A histidine on a helix, with a ring able both to pack and to hydrogen-bond, is the landmark of this binding site. The target is a DUF3806 domain-containing protein from Corynebacterium, possibly a single domain of it, and the binder is a nanobody. Every structure and outcome here comes from prediction, with no binding ever measured.

Target: MNTDNPADTQDIRPLTDEEQGWIDQNWQIASGQGMTKDTDSLTLGYQAARGKWELAPADDRPRAEHSVVGLGALIGQYICNFTDFEWGVRGEGSSAQWVLTNPDGEIIEPMQRMAELWSGSMKKTVGGYVDEVLEKYSGER

Starting nanobody: QVQLVESGGGLVQAGGSLRLSCAASGFTISSSFMYWYRQAPGKEREWVAAIYPILGRIEYADSVKGRFTISRDNAKNTVYLQMNSLKPEDTAVYYCYVEMIGSYWGQGTQVTVSA

The two are predicted to dock like this:
């Protein structure tokens, strides 16, 4: 129970069919690459994607914030599969953000967490981060 | 397999308009983060516009705001870039890009804006 930010949870809506389709499509691609089996597989898949991005010529390299959205969706869905978190969208228009919320009103921002893992400002492996989330919240499925 | 095919490029006079198309196969564009990038001669590839699966979220680079419009036609699985008020500085190869666990680029379409 966190009452400090009730307005933030009030601004969260369910996914549209298109948004849910992105989550599903992204998951299917990741699953086909063996990335969804366990949290070690999340880490290995991340390392492969990050390595490809780092090795891309500068002329062919997308912006980092564009490269993290698929991996953010991947870890977000992984968390939903093992907890009572659900996807939602907070905000409108250009400020809209993917979030996870649970019945207690807690919020996870998986795209932001992936950006922190990508930049190195979070000193964890991807699997390590997800393991910590699951340890804290799992058992509600 | 994911494929992106750009079309609609060509030669146009400054002040003119062009509409680029990016036909997608192997995935559903309405459920994807889709981007336009461009690469001018002698320069690095730069982001131009994005359309996100999140309702209402479209973003543009500052250099094209108010002149370019990104859109999509879900029935044709195609993303568009409407380019108005074109300037010689918009001359570039324009690339469609999708991000889904593995980055995918089209082969590009040339836009040339003459004075």
């Amino acid at each position: 129970m966190n009452t400090d930010n009730p307005a933030d949870t009030q601004d969260i809506r369910p996914l549209t069919d298109e948004e849910q389709g992105w989550i599903d499509q992204n998951w299917q691609i990741a699953s086909g690459q063996g990335m969804t089996k366990d949290t070690d597989s999340l880490t290995l898949g991340y390392q492969a994607a990050r390595g490809k991005w780092e090795l891309a010529p500068a002329d062919d390299r997308p912006r980092a914030e564009h490269s993290v959205v698929g991996l953010g969706a991947l870890i977000g869905q992984y968390i939903c599969n093992f907890t009572d978190f659900e996807w939602g969208v907070r905000g409108e228009g250009s400020s809209a953000q993917w979030v996870l919320t649970n019945p207690d009103g807690e919020i996870i921002e998986p795209m932001q967490r992936m950006a922190e893992l990508w930049s190195g400002s979070m000193k964890k492996t991807v699997g390590g981060y997800v393991d910590e989330v699951l340890e804290k919240y799992s058992g509600e499925r | 397999q994911v494929q992106l095919v750009e079309s609609g490029g060509g030669l146009v006079q400054a002040g003119g308009s062009l509409r680029l198309s990016c036909a997608a196969s192997g995935f559903t564009i309405s459920s994807s983060f889709m981007y336009w990038y461009r690469q001018a001669p002698g320069k690095e590839r730069e982001w131009v516009a994005a359309i996100y699966p999140i309702l209402g979220r479209i973003e543009y680079a500052d250099s094209v705001k108010g002149r370019f419009t990104i859109s999509r036609d879900n029935a044709k699985n195609t993303v568009y870039l409407q380019m108005n008020s074109l300037k010689p500085e918009d001359t570039a190869v324009y690339y469609c890009y999708v991000e889904m666990i593995g980055s995918y680029w089209g082969q590009g379409t040339q836009v040339t804006v003459s004075a």

Numbering runs sequentially along each chain, without an antibody scheme. The histidine is target H66, and the nanobody starts with Y35, Y37 and W47 against it. Of its three binding loops, CDR1 lies by target W22 and Q25, CDR2 by the strand carrying target W98, and CDR3 among helical residues such as target I29 and V69. Mutations are always in the binder, and each mutant is made from the running best and compared with it.

## Mutant 1

What does E99Y do in CDR3?

Result: It is predicted to be very harmful. The glutamate lies against target S67 and V69. With tyrosine in this setting, no reliable complex emerges, so there are no new contacts to explain the loss. The starting design remains the running best.

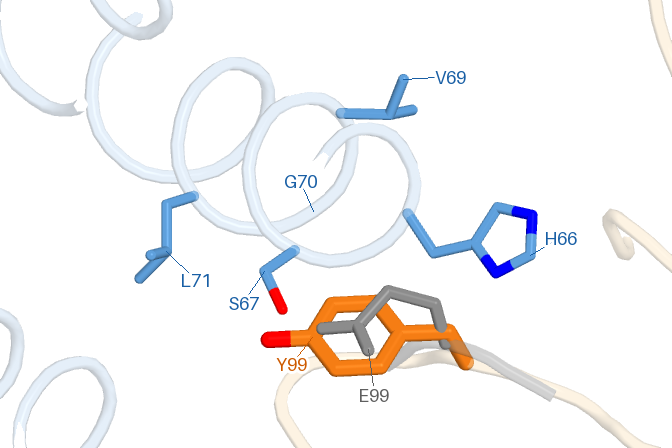
E99Y near target H66, S67 and V69, with the old side chain gray, the new one orange and target residues blue. Each close-up shows one of several predicted models, with close polar atoms joined by dashes; the text follows the consensus of the predictions, so the two can differ.

## Mutant 2

How does I54K in CDR2 fare?

Result: The prediction is strongly harmful. Isoleucine nestles against target A96, Q97 and W98, whereas the lysine mutant finds no dependable binding position. Burying a charge against this largely nonpolar patch is probably costly.

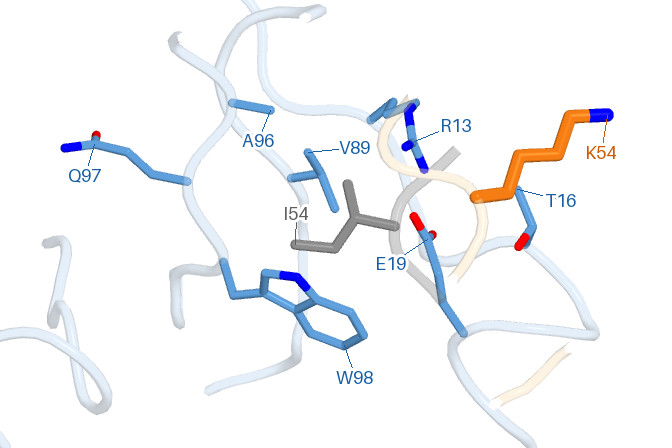
I54K beside target V89, A96, Q97 and W98.

## Mutant 3

What follows from S30Y in CDR1?

Result: This mutation is predicted to do great harm. Serine only grazes target E18, yet tyrosine leaves the complex uncertain. A position with little contact may still lack room for a large ring.

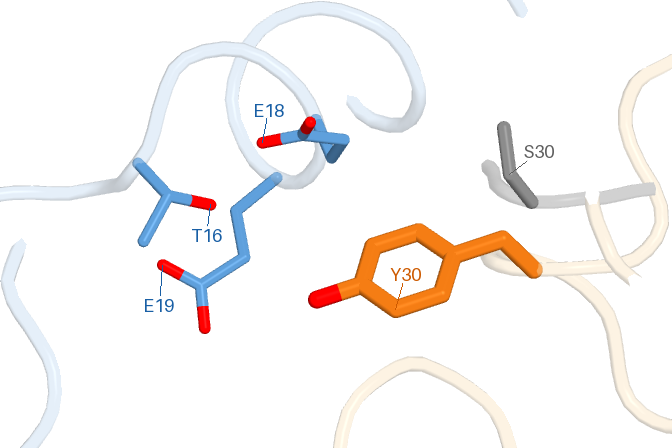
S30Y beside target T16, E18 and E19.

## Mutant 4

What happens with E99L in CDR3?

Result: Leucine is predicted to be very harmful. It might seem a good match for target V69, which the glutamate touches along with S67, but no credible complex forms. Removing the charge is evidently no shortcut here.

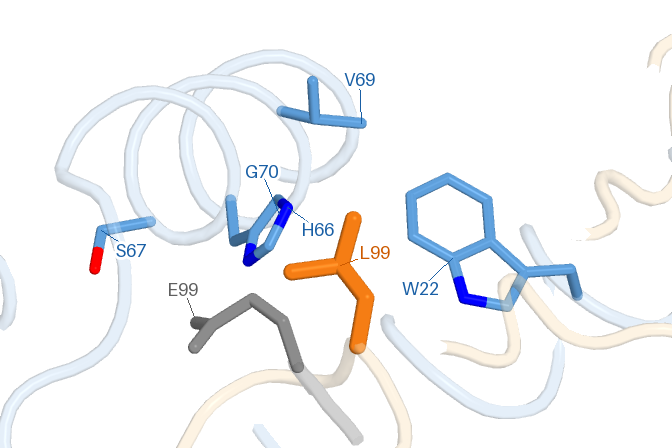
E99L near target H66, S67 and V69.

## Mutant 5

What is the effect of S103D in CDR3?

Result: In this design it is predicted to be severely harmful. Serine brushes target K52 and P62. Aspartate could in principle pair with that lysine, but the mutant has no trustworthy placement, and the contacts do not say why.

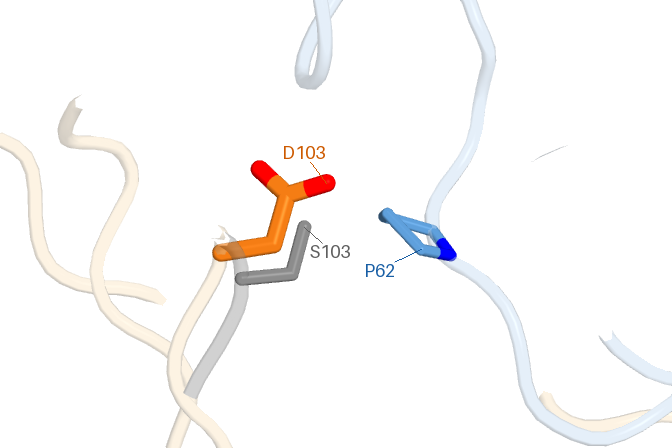
S103D beside target P62.

## Mutant 6

How do Y52H and L55G fare together in CDR2?

Result: The pair is predicted to be harmless, with no gain. Y52 only skims target H66, and histidine makes no lasting contact. Position 55 hydrogen-bonds to target E19 through its backbone, which glycine can do equally well. Binder I54 picks up target V89, while I101 loses target I29. The running best is unchanged.

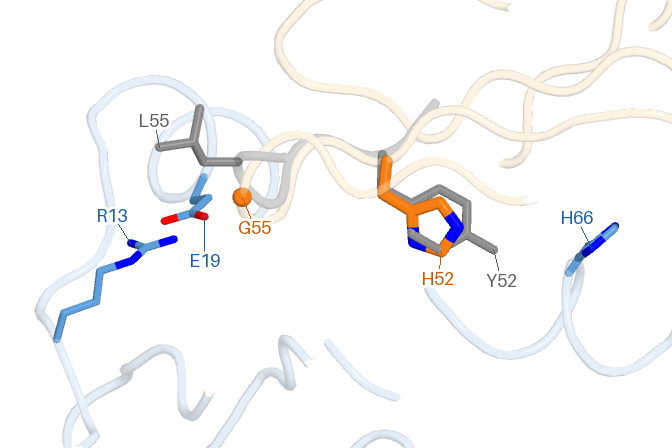
Y52H and L55G with target R13, E19 and H66.

## Mutant 7

What comes of S32A in CDR1 combined with Y97R in CDR3?

Result: Together they are predicted to be harmful. Alanine gives up serine's faint contact with target W22 and Q25. Arginine merely brushes target D60, R61 and P62, where tyrosine rested on the proline. The binder shifts, gaining some contacts but losing hydrogen bonds from T28 to target Q25 and from S31 to target E18. Lost ring packing is a plausible cause, though neither mutation is tested alone.

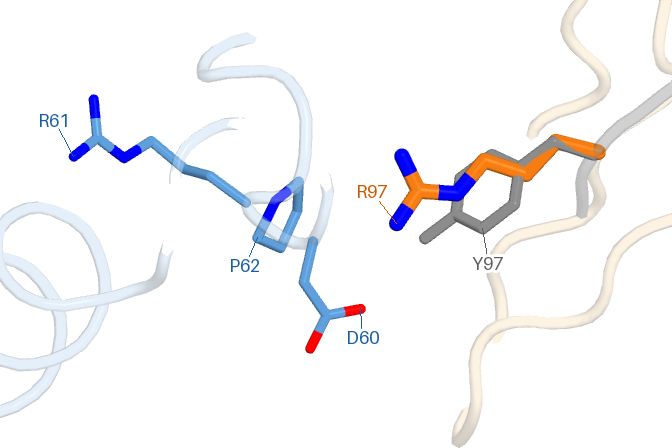
Y97R near target D60, R61 and P62, with the old binder superimposed on the new pose.

## Mutant 8

What does Y35T do in CDR1?

Result: It is predicted to be helpful and becomes the running best. Tyrosine packs against target H66, and threonine keeps that contact while adding a hydrogen bond. Binder F33 moves from target W22 to E65 and H66, and binder Y52 gains a hydrogen bond to E65, although S31 loses its hold on target G21 and Q25. The smaller side chain seems to let the binder settle better against the H66 helix.

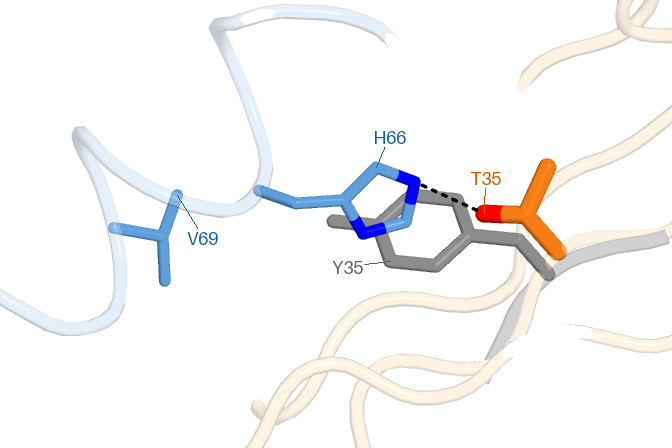
Y35T beside target H66 and V69.

## Mutant 9

How does M100F in CDR3 compare?

Result: The swap is predicted to be harmless and is not kept. Phenylalanine retains methionine's contacts with target Q25 and I29 and adds W22. Binder I101 trades target I29 for L71, and F33 loses target E65. Either hydrophobic side chain appears to suit this surface.

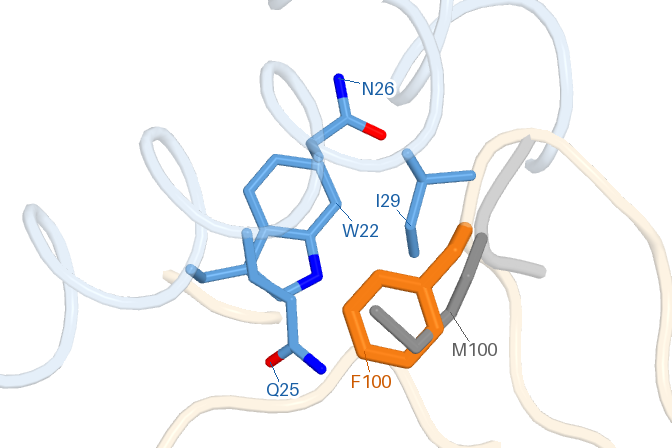
M100F among target W22, Q25, N26 and I29.

## Mutant 10

What does E99Y do in the design carrying T35?

Result: Here it is predicted to be helpful, and it joins the running best. Glutamate at this stage touches target H66, while tyrosine spreads across H66, S67 and G70. A glycine, having no side chain, leaves room for a ring to lie against the helix. The gain comes despite losing the T35 hydrogen bond to H66 and a salt bridge from binder E59 to target R63.

Only Y35T separates this design from mutant 1, so the effect of Y99 depends on position 35. Two tyrosines may crowd each other beside target H66.

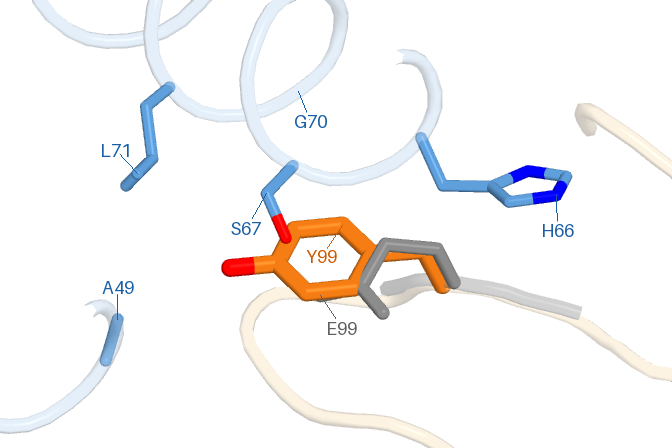
E99Y beside target H66, S67 and G70.

## Mutant 11

What follows from R57K in CDR2?

Result: Lysine is predicted to be harmless but no better, so arginine stays. Both touch target S94 and hydrogen-bond to the backbone of target A96. Arginine's salt bridge to target E65 disappears at no apparent cost, suggesting that it contributes little.

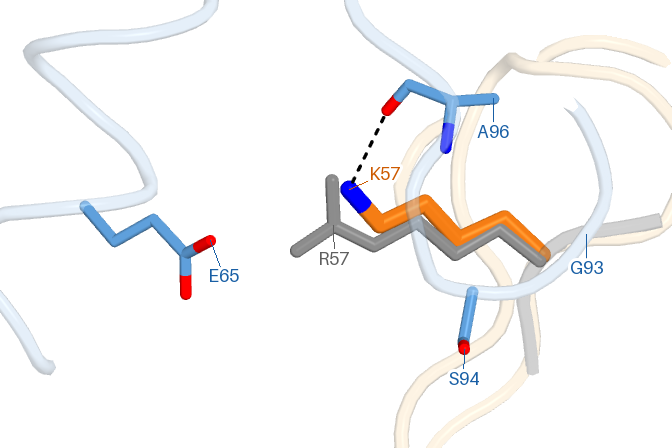
R57K near target E65, S94 and A96.

## Mutant 12

How does Y99D in CDR3 fare?

Result: A large harmful effect is predicted. Tyrosine covers target H66, S67 and G70, while aspartate yields no reliable complex. A short, charged side chain probably cannot fill that space and is costly to bury.

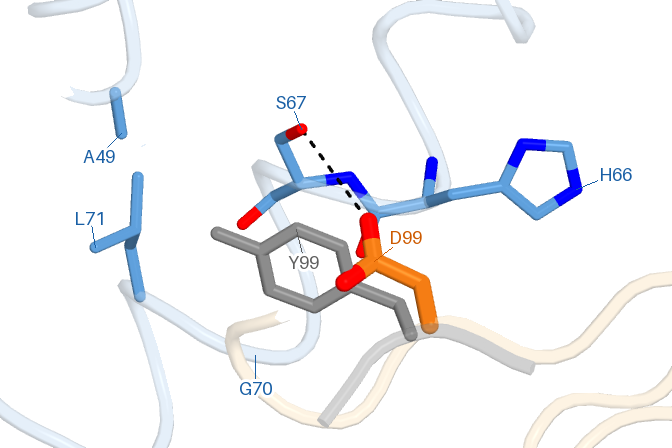
Y99D beside target H66, S67 and G70.

## Mutant 13

What happens when T28R in CDR1 accompanies Y99L in CDR3?

Result: The combination is predicted to be very harmful. The running best has a backbone hydrogen bond from T28 to target Q25, and the Y99 ring against the H66 helix. The mutant has no convincing bound arrangement. Leucine's earlier failure at 99 makes it a suspect, but the two effects cannot be separated.

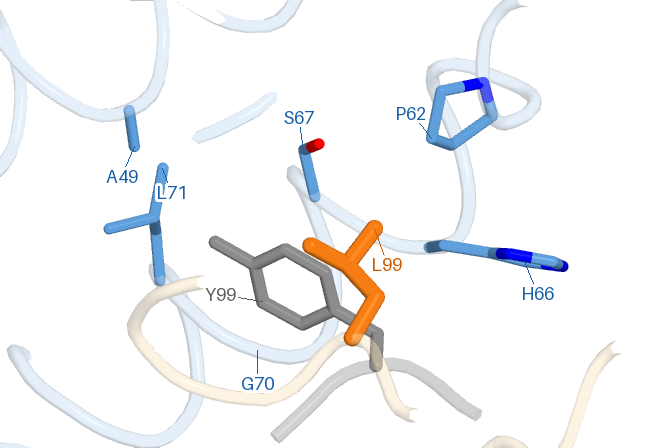
Y99L near target H66, S67 and G70.

## Mutant 14

What is the effect of Y99P in CDR3?

Result: Proline is predicted to be harmful, though a complex still forms. It keeps target H66 but falls short of S67 and G70. Binder F33 and W47 regain contacts with target W22 and H66, respectively, while Y52 loses its hydrogen bond and packing with target E65. Reduced coverage of this helix is the likely cost.

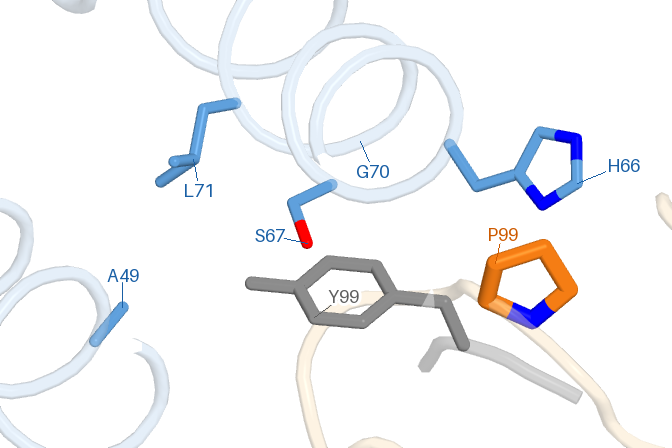
Y99P beside target H66, S67 and G70.

## Mutant 15

What does Y52F do in CDR2?

Result: It is predicted to be highly harmful. Phenylalanine still rests against target E65 but lacks the hydroxyl that hydrogen-bonds to it, and a new salt bridge from binder R72 to target E18 does not compensate. The lost bond is the likely cause. Mutant 6 tolerated replacing Y52, but that was before Y35T brought this bond about.

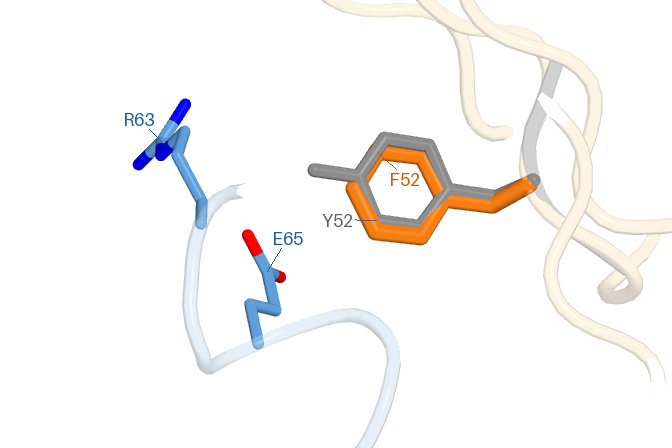
Y52F near target R63 and E65.

## Mutant 16

How do I101F and S103D fare together in CDR3?

Result: The pair is predicted to be helpful, and both enter the running best. Phenylalanine keeps isoleucine's contacts with target N26, I29, A30 and M35, plus the backbone hydrogen bond to Q33. It also reaches target G70, L71 and L74, which isoleucine touched in the starting design. Aspartate replaces serine's slight contact with target P62 with a salt bridge to K52.

Fuller hydrophobic packing and charge pairing could both contribute. Neither can take sole credit, especially as S103D alone was very harmful in the starting design.

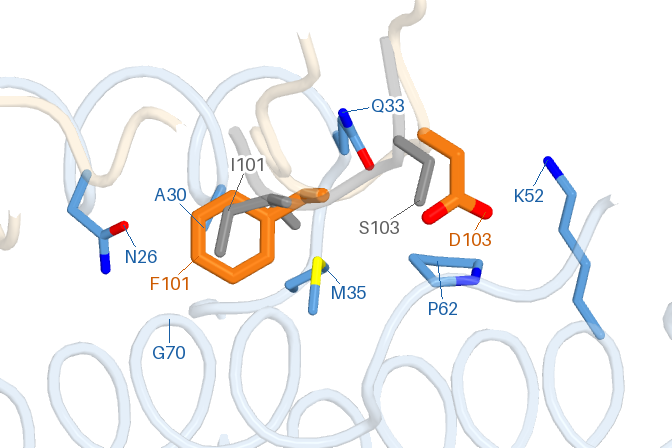
I101F and S103D with target N26, A30, M35, K52 and G70.

## Mutant 17

What comes of L55Y in CDR2?

Result: The prediction is harmless, and leucine is retained. The backbone hydrogen bond to target E19 survives, as it did with glycine, so the side chain seems to matter little. Elsewhere, binder E44 gains contact with target D59 as R45 loses it.

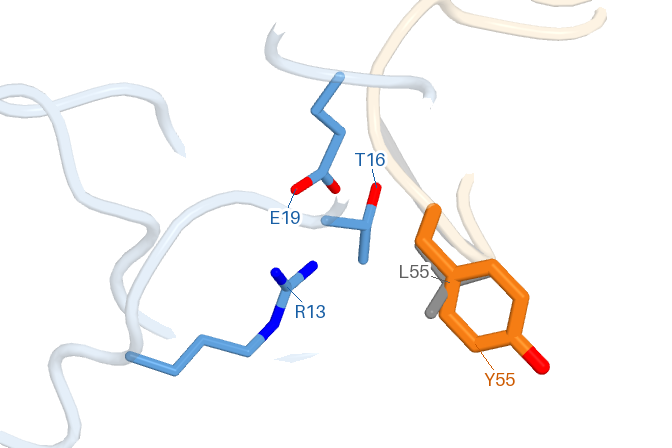
L55Y near target R13, T16 and E19.

## Mutant 18

What follows from S30G in CDR1 together with R57Y in CDR2?

Result: These mutations are predicted to be harmless overall and are not adopted. Glycine drops serine's contact with target E18. Tyrosine gives up arginine's salt bridge to target E65, lies against target G93 and S94, and hydrogen-bonds to the backbone of S94 instead of A96. This loop appears to accept different long side chains, although the two mutations could offset each other.

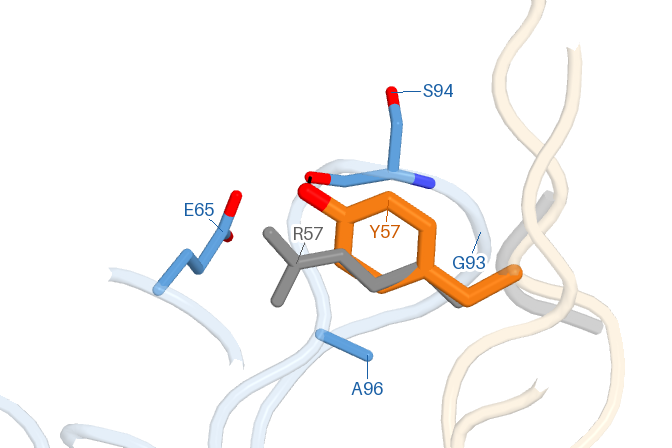
R57Y near target E65, G93, S94 and A96.

## What the target wants

The best design is mutant 16, carrying Y35T, E99Y, I101F and S103D. It is predicted to be a large improvement on the start, with a confidently modelled interface.

Final nanobody: QVQLVESGGGLVQAGGSLRLSCAASGFTISSSFMTWYRQAPGKEREWVAAIYPILGRIEYADSVKGRFTISRDNAKNTVYLQMNSLKPEDTAVYYCYVYMFGDYWGQGTQVTVSA

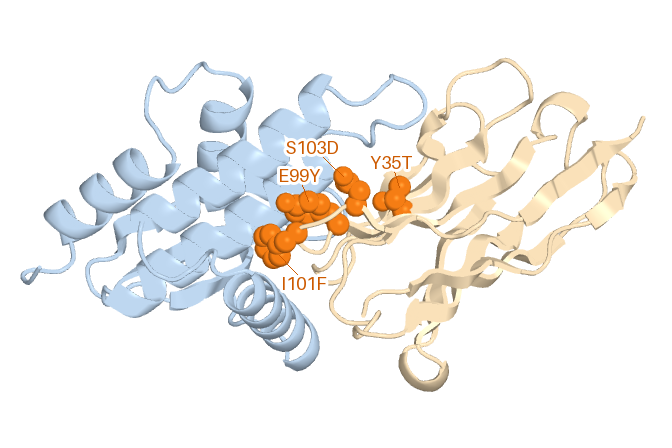
The whole final complex, with the target pale blue, the binder pale orange and side chains that differ from the start as orange spheres.

The predictions favor a close fit along the target's H66 helix: a small threonine at binder position 35, a tyrosine at 99 covering H66, S67 and G70, and a tyrosine at 52 whose hydroxyl reaches E65. Binder F33, Y37 and Y97 also surround H66, and the nearby framework residue R45 pairs with target D60.

On either side, they favor hydrophobic packing, with binder I54 against target W98 and its neighbours, and F101 between the helices bearing target I29 and L71. F101 is supported only together with D103, which pairs with target K52. Binder positions 55, 57 and 100 are more forgiving among the residues tried.

The predictions argue against lysine at binder position 54, a bulky ring at 30, and leucine, aspartate or proline at 99. They also disfavor combining Y99 with Y35, or removing the Y52 hydroxyl once it engages target E65.